Client: My target is a bacterial TfoX N-terminal domain-containing protein, and I have a 76-residue minibinder. How does it sit?

Target: MPYNKEIEDRIDALIRTWPNIDKKKMFGGICYLINGNMCFGIWKDYLIVRASVETTGKKLQEKHVKPFDITGKPMKGWFMVEQEGWRTPEDLGVWLTIGKDFALTLPEK

Starting binder: QNLEIMKGNYTEAQIAEYQREFDATVAELEKLFGKDKRAQRFIRIAKKLVKENPQTVSYAGLAAQPLLDTLEAEAQ

Predicted structure:
């Protein structure tokens, strides 16, 4: 597996009752969408989270949060979280809720 | 940028698969947002990175899709 399957199993257990969520495999990872809008995903051992620009800026100050950066500038509204940042189901649930709440502010696709 | 984060340890078949996905996403970025400066800068840098470091193609594609999604949302 090019990504950590245990992360997928943990996410799926936490979101089992969430309506209108879809999964899509891409680039060796898994993308989760709510109403057609990406909210979070898995790549290798990282959790990818979508959020407002303001929330992203605040979260990037935390130890286990990494910028989503290829150009030398962090991508606004997206960040990565190392495994240490979601060791417990409670911590993982917080990240997933951030992504869900932001995606629900977007028009349905 | 941390190259070790961006690199995978993929087979040639996986790299080819991710390259096709990357090329498709870049083509869509060019089609919809070819005049957007963020898209232009991303495409130039990402293509060079992948050409020089094929094991980064999964990361580059991963970054391309969120950029596309962000630009589409802003256009709404």
């Amino acid at each position: 597996m090019p990504y950590n399957k245990e992360i997928e199993d943990r996410i799926d257990a936490l979101i089992r009752t969430w309506p209108n969520i879809d999964k899509k495999k891409m680039f060796g990872g898994i993308c989760y969408l709510i109403n057609g809008n990406m909210c979070f995903g898995i790549w290798k051992d990282y959790l990818i989270v979508r959020a407002s620009v303001e929330t992203t800026g605040k979260k990037l100050q935390e130890k286990h949060v990494k910028p989503f950066d290829i150009t030398g500038k962090p991508m606004k509204g997206w960040f990565m979280v190392e495994q240490e940042g979601w060791r417990t189901p409670e911590d993982l649930g917080v990240w997933l809720t951030i992504g869900k709440d932001f995606a629900l502010t977007l028009p349905e696709k | 940028q941390n190259l070790e984060i961006m690199k995978g340890n993929y087979t040639e078949a996986q790299i080819a698969e991710y390259q096709r996905e990357f090329d498709a996403t870049v083509a869509e970025l060019e089609k919809l947002f070819g005049k957007d400066k963020r898209a232009q800068r991303f495409i130039r840098i990402a293509k060079k990175l992948v050409k020089e470091n094929p094991q980064t193609v999964s990361y580059a594609g991963l970054a391309a899709q969120p950029l596309l999604d962000t630009l589409e949302a802003e256009a709404q």

Consultant: The complexes are all models, so every structure and binding outcome is a prediction rather than a measurement. The binder's third helix lies across target M26, W43, F68 and W78, ending near K109. Its second helix rests against the target loop carrying I70 and T71, its first covers target F27 and G28, and its N-terminal loop hydrogen-bonds to target K44. Each design is compared with the template, meaning the best design so far.

Client: What happens with F42L and D69E?

Consultant: Predicted affinity rises, and this becomes the template. In helix 2, L42 keeps the phenylalanine's contacts with target I70 and T71. In helix 3, the binder's D69 only grazed the target, whereas E69 lies against target M38 and W78 and forms salt bridges with R50 and K109. The extra methylene probably brings the charge within reach, though the edits are not separated.

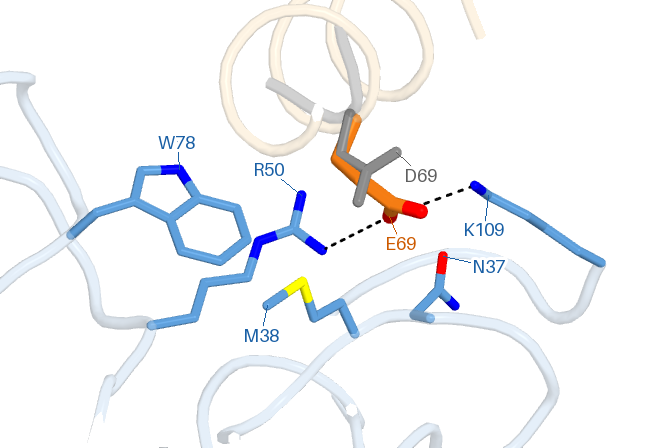
Binder edit D69E beside target M38, R50, W78 and K109, with the old side chain gray, the new one orange and target residues blue. In every panel, a dashed line is a polar contact in that particular model; only those that persist from model to model count as bonds in the text.

Client: And I5M, E21D and L62F?

Consultant: Predicted affinity holds level, so the template stays. In helix 3, F62 spreads farther than leucine, reaching target M26, F27, C31 and M38. In the N-terminal loop, M5 adds target W43, but in helix 1 the shorter D21 loses target M26 and the hydrogen bond to F27's backbone. These changes may offset one another.

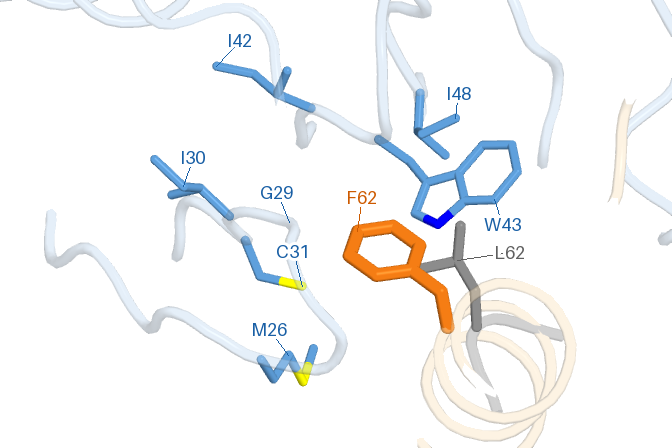
Binder edit L62F among target M26, C31, W43 and I48.

Client: How about E4M with I45F?

Consultant: It ties in silico and is not kept. Loop position 4 hardly reaches target K44 with either side chain. In helix 2, F45 retains target T71 but loses I70, so the ring adds no evident grip.

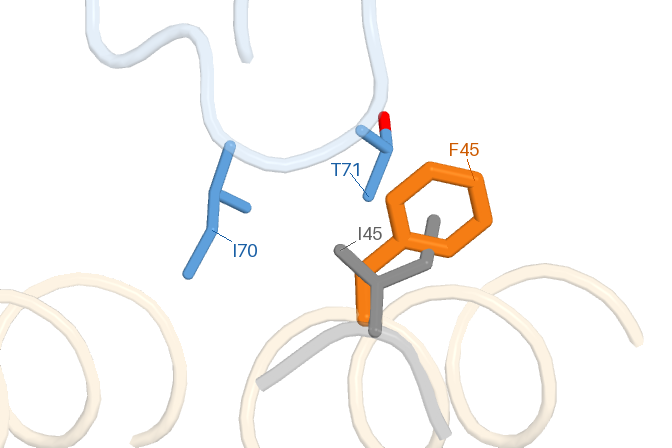
Binder edit I45F next to target I70 and T71.

Client: What do F22Y, L62M and Q65Y do?

Consultant: They are predicted to improve binding and enter the template together. Binder Q65, in helix 3, met only target M26; Y65 also covers F27, C31 and M38, plausibly because a flat ring suits this nonpolar patch. M62 keeps target W43 and trades F68 for F27 and C31. Position 22, in helix 1, remains at the fringe of target F27.

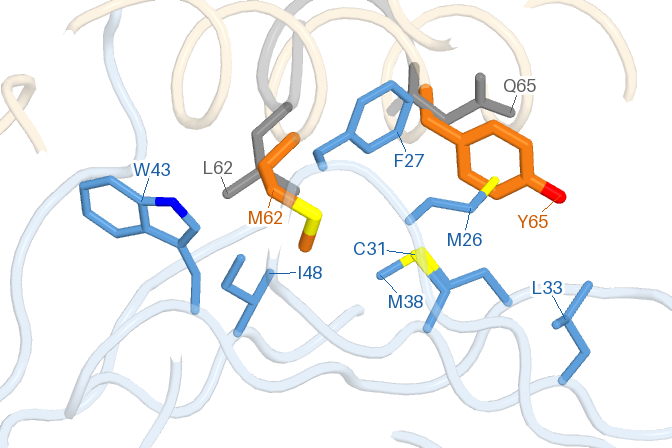
Binder edits L62M and Q65Y with target M26, F27, C31, M38 and W43.

Client: Next, Y10F, Q14D and T70W?

Consultant: That is a large predicted loss. Binder T70, in helix 3, hydrogen-bonded to target W78; the tryptophan loses that bond and merely brushes target K76. Binder E69 also comes away from target W78, suggesting that the bulk disturbs this region. Loop residue F10 still meets target P2, while D14 in helix 1 gives up a faint contact with it.

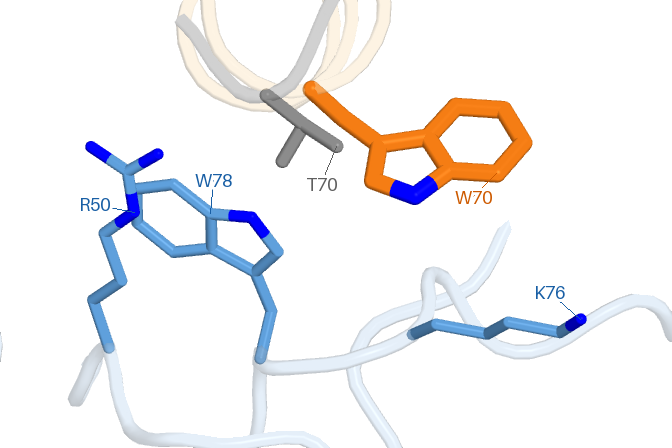
Binder edit T70W near target R50, K76 and W78.

Client: What about R41Y, I45V and A73W?

Consultant: The design underperforms in silico. In helix 2, Y41 and V45 preserve their contacts with target T71, including the hydrogen bond from position 41 to its backbone. In helix 3, W73 meets target L106 as alanine did. With the same partners throughout, the contacts leave the drop unexplained.

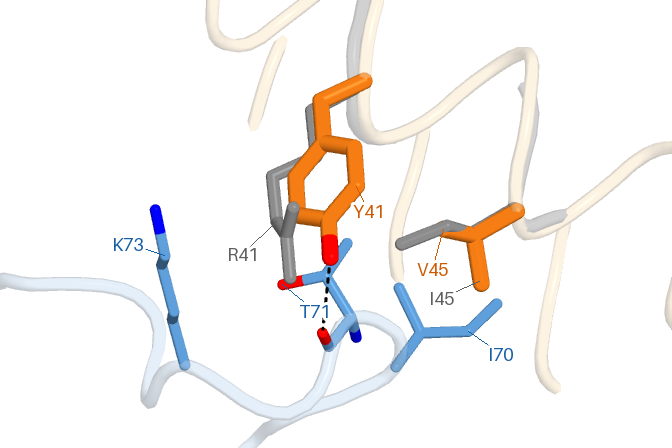
Binder edits R41Y and I45V along target I70, T71 and K73.

Client: And S58D with Y65W?

Consultant: Predicted affinity falls. In helix 3, D58 keeps serine's hydrogen bond to target W43 but loses the one to F27's backbone. W65 holds target M26 and C31 and reaches K24, while leaving F27 and M38. The larger ring may fit this patch less well, though the added charge at 58 could also contribute.

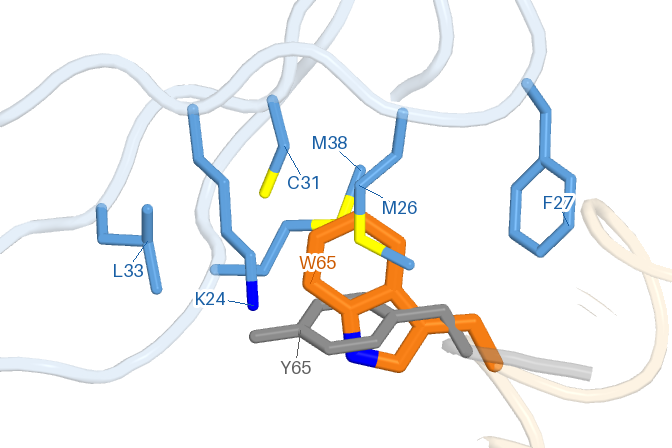
Binder edit Y65W with target K24, M26, F27, C31 and M38.

Client: How do Y10P, M62R and Y65D fare?

Consultant: They are predicted to impair binding severely. The binder has no reliable placement, so its new contacts are unknown. Binder M62 and Y65 had covered a nonpolar surface around target F27 and C31, where burying charges would probably be costly. The proline, replacing a contact with target P2, could also alter the binder's loop.

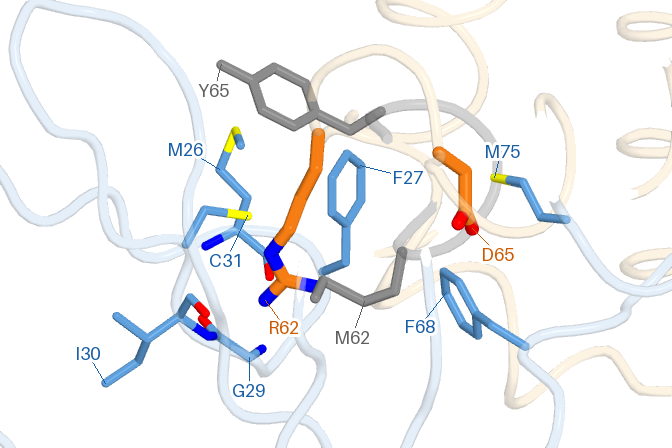
Binder edits M62R and Y65D, laid onto the template's pose, near target M26, F27 and C31.

Client: What of L42Y, S58F and Y65Q?

Consultant: Predicted affinity falls sharply. Binder Q65 retreats to target M26 alone, uncovering F27, C31 and M38. F58 cannot make serine's hydrogen bonds to target F27 and W43, and leans on K44 instead. Y42 retains target I70 and T71, so the helix 3 edits are the likelier causes.

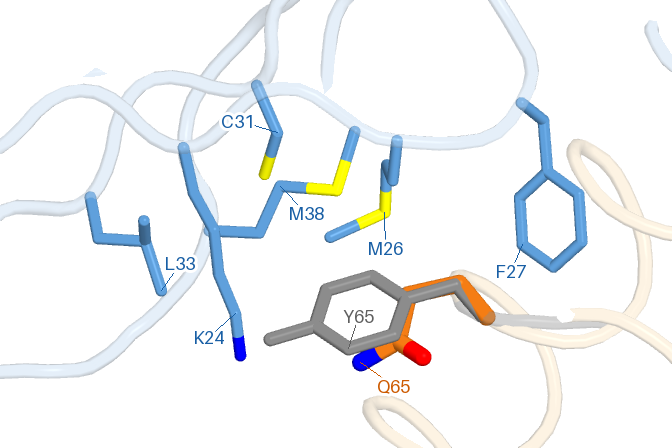
Binder edit Y65Q facing target M26, F27, C31 and M38.

Client: And K7S, R41N and T70S?

Consultant: There is no appreciable predicted change, and the template stands. Binder S70 keeps threonine's hydrogen bond to target W78. Loop position 7 bonds to target K44 through its own backbone, which serine can do as well as lysine. N41 largely lets go of target T71, suggesting that this contact is dispensable.

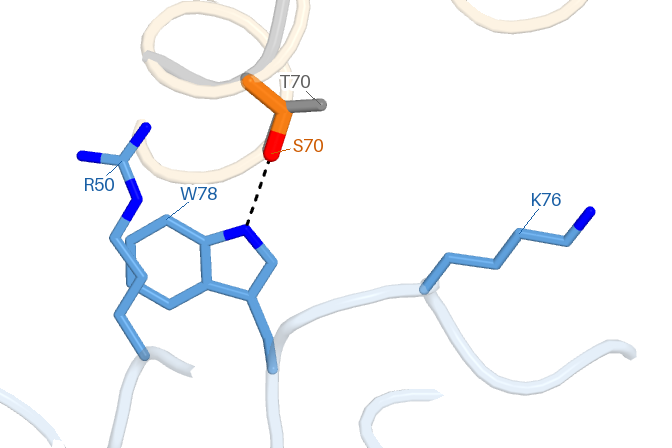
Binder edit T70S beside target R50, K76 and W78.

Client: What comes of L42K, A46V and E69W?

Consultant: A predicted loss. Binder W69 still lies against target M38 and W78, but forfeits the salt bridges to R50 and K109 and the hydrogen bond to M38's backbone. In helix 2, K42 drops away from target I70 and T71, while V46 meets I70 more closely than alanine did. Lost charge pairing and lost nonpolar contact could each matter.

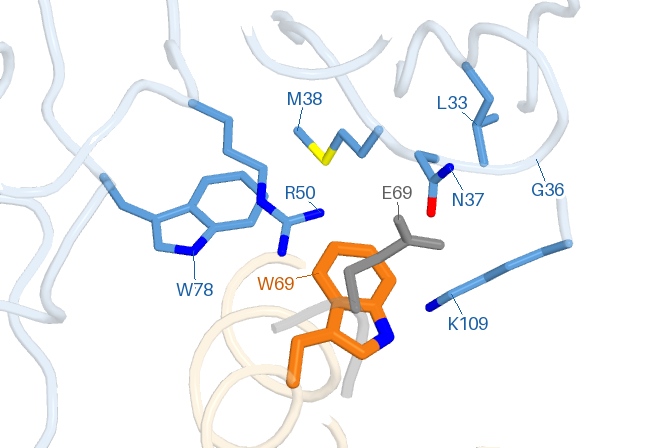
Binder edit E69W among target M38, R50, W78 and K109.

Client: How about Y10L, G61V and E69Q?

Consultant: This underperforms badly in silico. Binder Q69 has nearly glutamate's shape and hydrogen-bonds to target R50 and the backbones of G36 and M38, but without a charge it forms neither salt bridge. That points to charge, with caveats: L10 loosens from target P2, V61 in helix 3 only skims target M26, and binder S58 loses its bond to target F27.

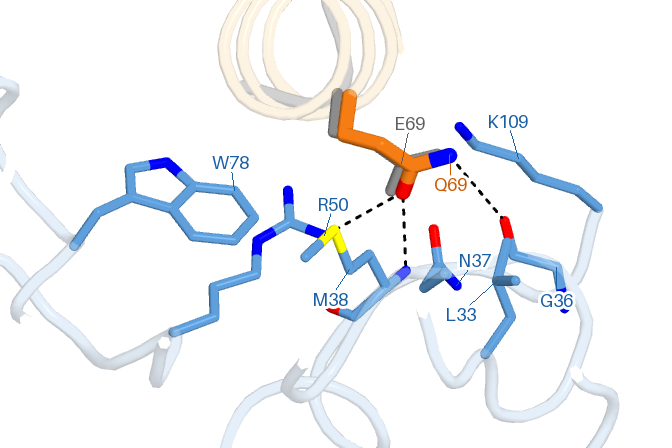
Binder edit E69Q with target G36, M38, R50 and K109.

Client: What about A46G, S58N and Q76R?

Consultant: Predicted affinity falls steeply. Binder N58 touches target F27 and W43 without either of serine's hydrogen bonds. At the binder's C-terminus, R76 adds hydrogen bonds to target N37 and P107's backbone, but brings positive charge close to target K109. G46 stays marginal to target I70 and may destabilize helix 2. Any of these could contribute.

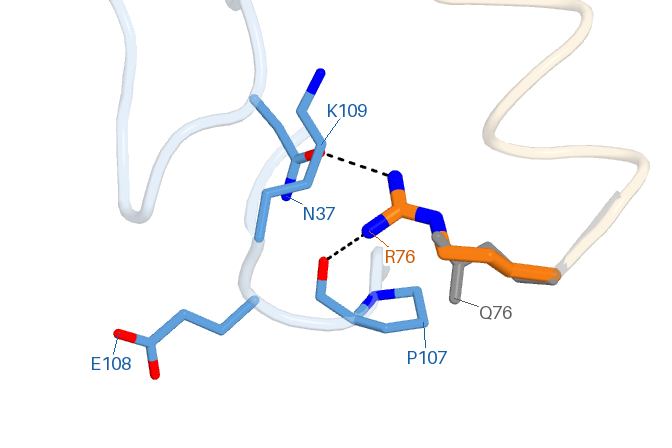
Binder edit Q76R near target N37, P107 and K109.

Client: And Y22F, M62L and P66L?

Consultant: They bring a predicted gain and are carried into the template. In helix 3, L66 keeps proline's contacts with target M38, F68 and W78, and adds a hydrogen bond from its own backbone to W78. Removing a proline may also steady the helix. L62 exchanges target F27 and C31 for I48 and F68, keeping W43, while F22 remains peripheral. Those two edits restore starting residues, which makes P66L a plausible but unproven cause.

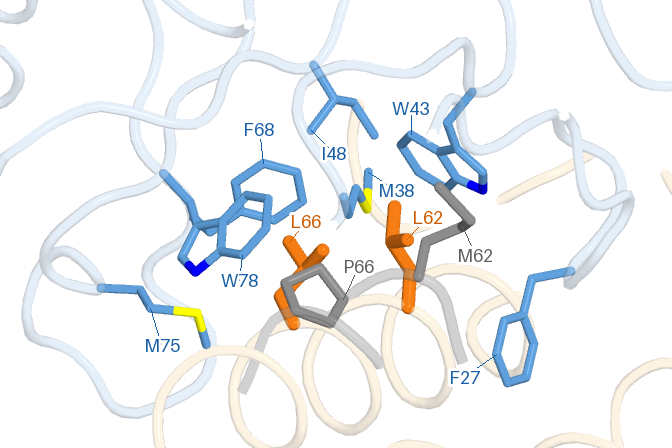
Binder edits M62L and P66L against target M38, W43, I48, F68 and W78.

Client: What do Y18L, E21W and G61L give?

Consultant: Predicted affinity stays about the same, so they are not adopted. In helix 1, L18 has much less contact with target F27 and G28 than tyrosine had. W21 still covers target M26 and F27 but loses the hydrogen bond to F27's backbone. Binder L61 now rests against target F27, perhaps compensating.

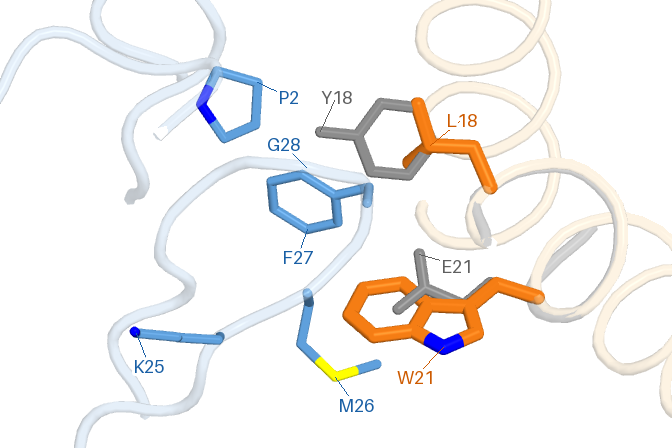
Binder edits E21W and Y18L around target M26, F27 and G28.

Client: Next, R41Y, L62W and Q76I?

Consultant: Together they make no clear predicted difference, and the template remains. Binder W62 keeps leucine's partners and extends to target M26, F27, C31 and M38. As with phenylalanine, broader contact comes without an overall predicted gain. Y41 touches target T71 without arginine's hydrogen bond, and I76 meets target P107 as glutamine did.

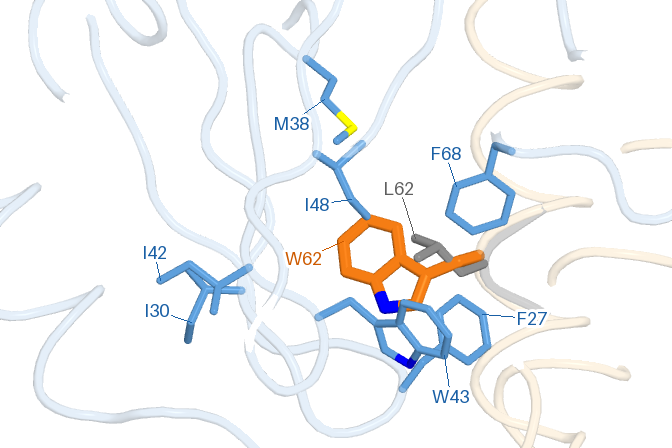
Binder edit L62W among target F27, M38, W43, I48 and F68.

Client: How about Y18G, E21S and T70N?

Consultant: The design matches the template in silico without replacing it. Binder N70 preserves the hydrogen bond to target W78 and adds one to K76's backbone. G18 and S21 nearly release target F27, while binder Y10 and Q14 take up contact with it. These helix 1 side chains therefore appear replaceable.

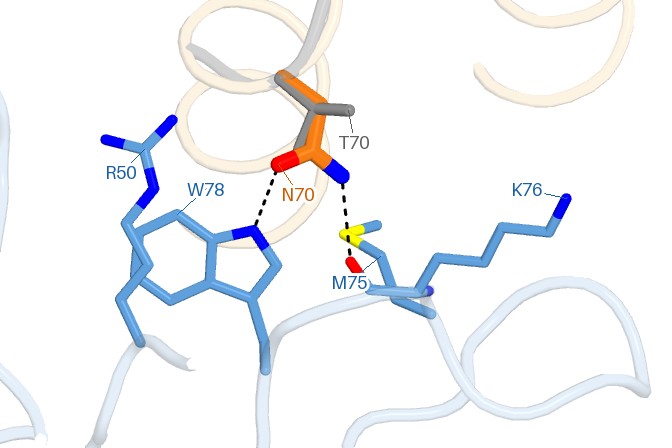
Binder edit T70N with target M75, K76 and W78.

Client: And E21A, L49M and L62G?

Consultant: They are predicted to impair binding heavily. Glycine removes the binder side chain that rested against target W43, I48 and F68, leaving a backbone hydrogen bond to F27. The pose shifts, and binder I5 and K7 lose their bonds to target K44. A21 loses target M26 and its bond to F27, and M49 in helix 2 slips from target I70. Since other edits at 21 were tolerated, the emptied position 62 is the leading suspect.

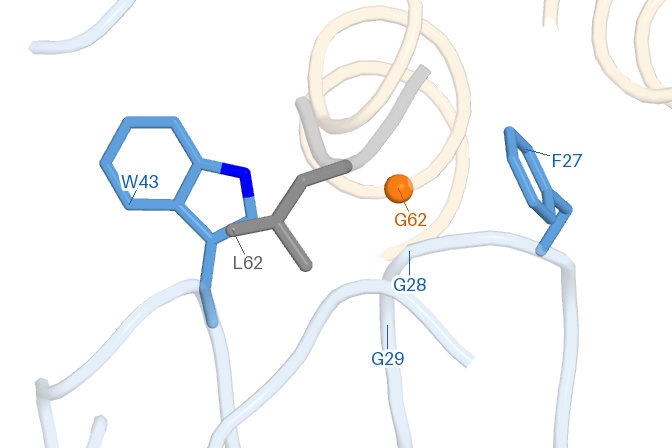
Binder edit L62G, with the template laid onto the new pose, near target F27, G28, G29 and W43.

Client: Which design is best overall?

Consultant: The one made with Y22F, M62L and P66L. It differs from the start by F42L, Q65Y, P66L and D69E, shows a large predicted gain over it, and has a confidently modeled interface.

Final binder: QNLEIMKGNYTEAQIAEYQREFDATVAELEKLFGKDKRAQRLIRIAKKLVKENPQTVSYAGLAAYLLLETLEAEAQ

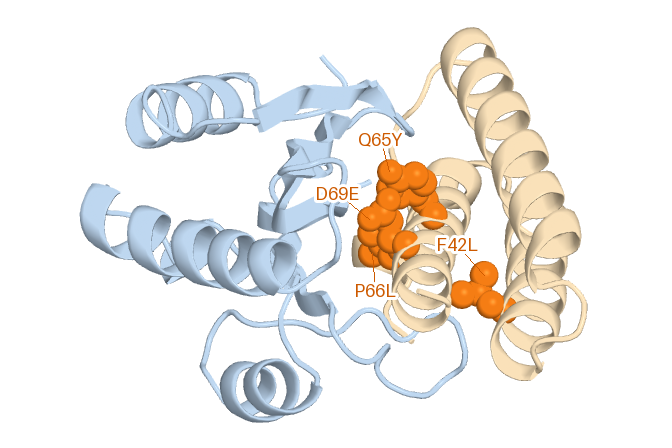
The whole final complex, with the target pale blue, the binder pale orange and side chains that differ from the start as orange spheres.

Client: So what does this target want from a binder?

Consultant: The predictions favor an interface carried by helix 3, although edits always came in groups, so individual roles are inferred. Binder position 62 suits a hydrophobic side chain against target W43: leucine or methionine, with aromatic rings tolerated. They favor tyrosine at binder 65 over target M26, C31 and M38, leucine at binder 66 against target F68 and W78, and glutamate at binder 69 to pair with target R50 and K109.

Small polar residues flank these: serine at binder 58, bonding to target W43, and threonine, serine or asparagine at binder 70, bonding to target W78. Binder L42 supports the contact with target I70, as does Y59, which was never varied.

The predictions argue against charge at binder 62 or 65, glycine at 62, bulk at 58 or 70, an uncharged residue at 69, and possibly a positive C-terminal side chain beside target K109.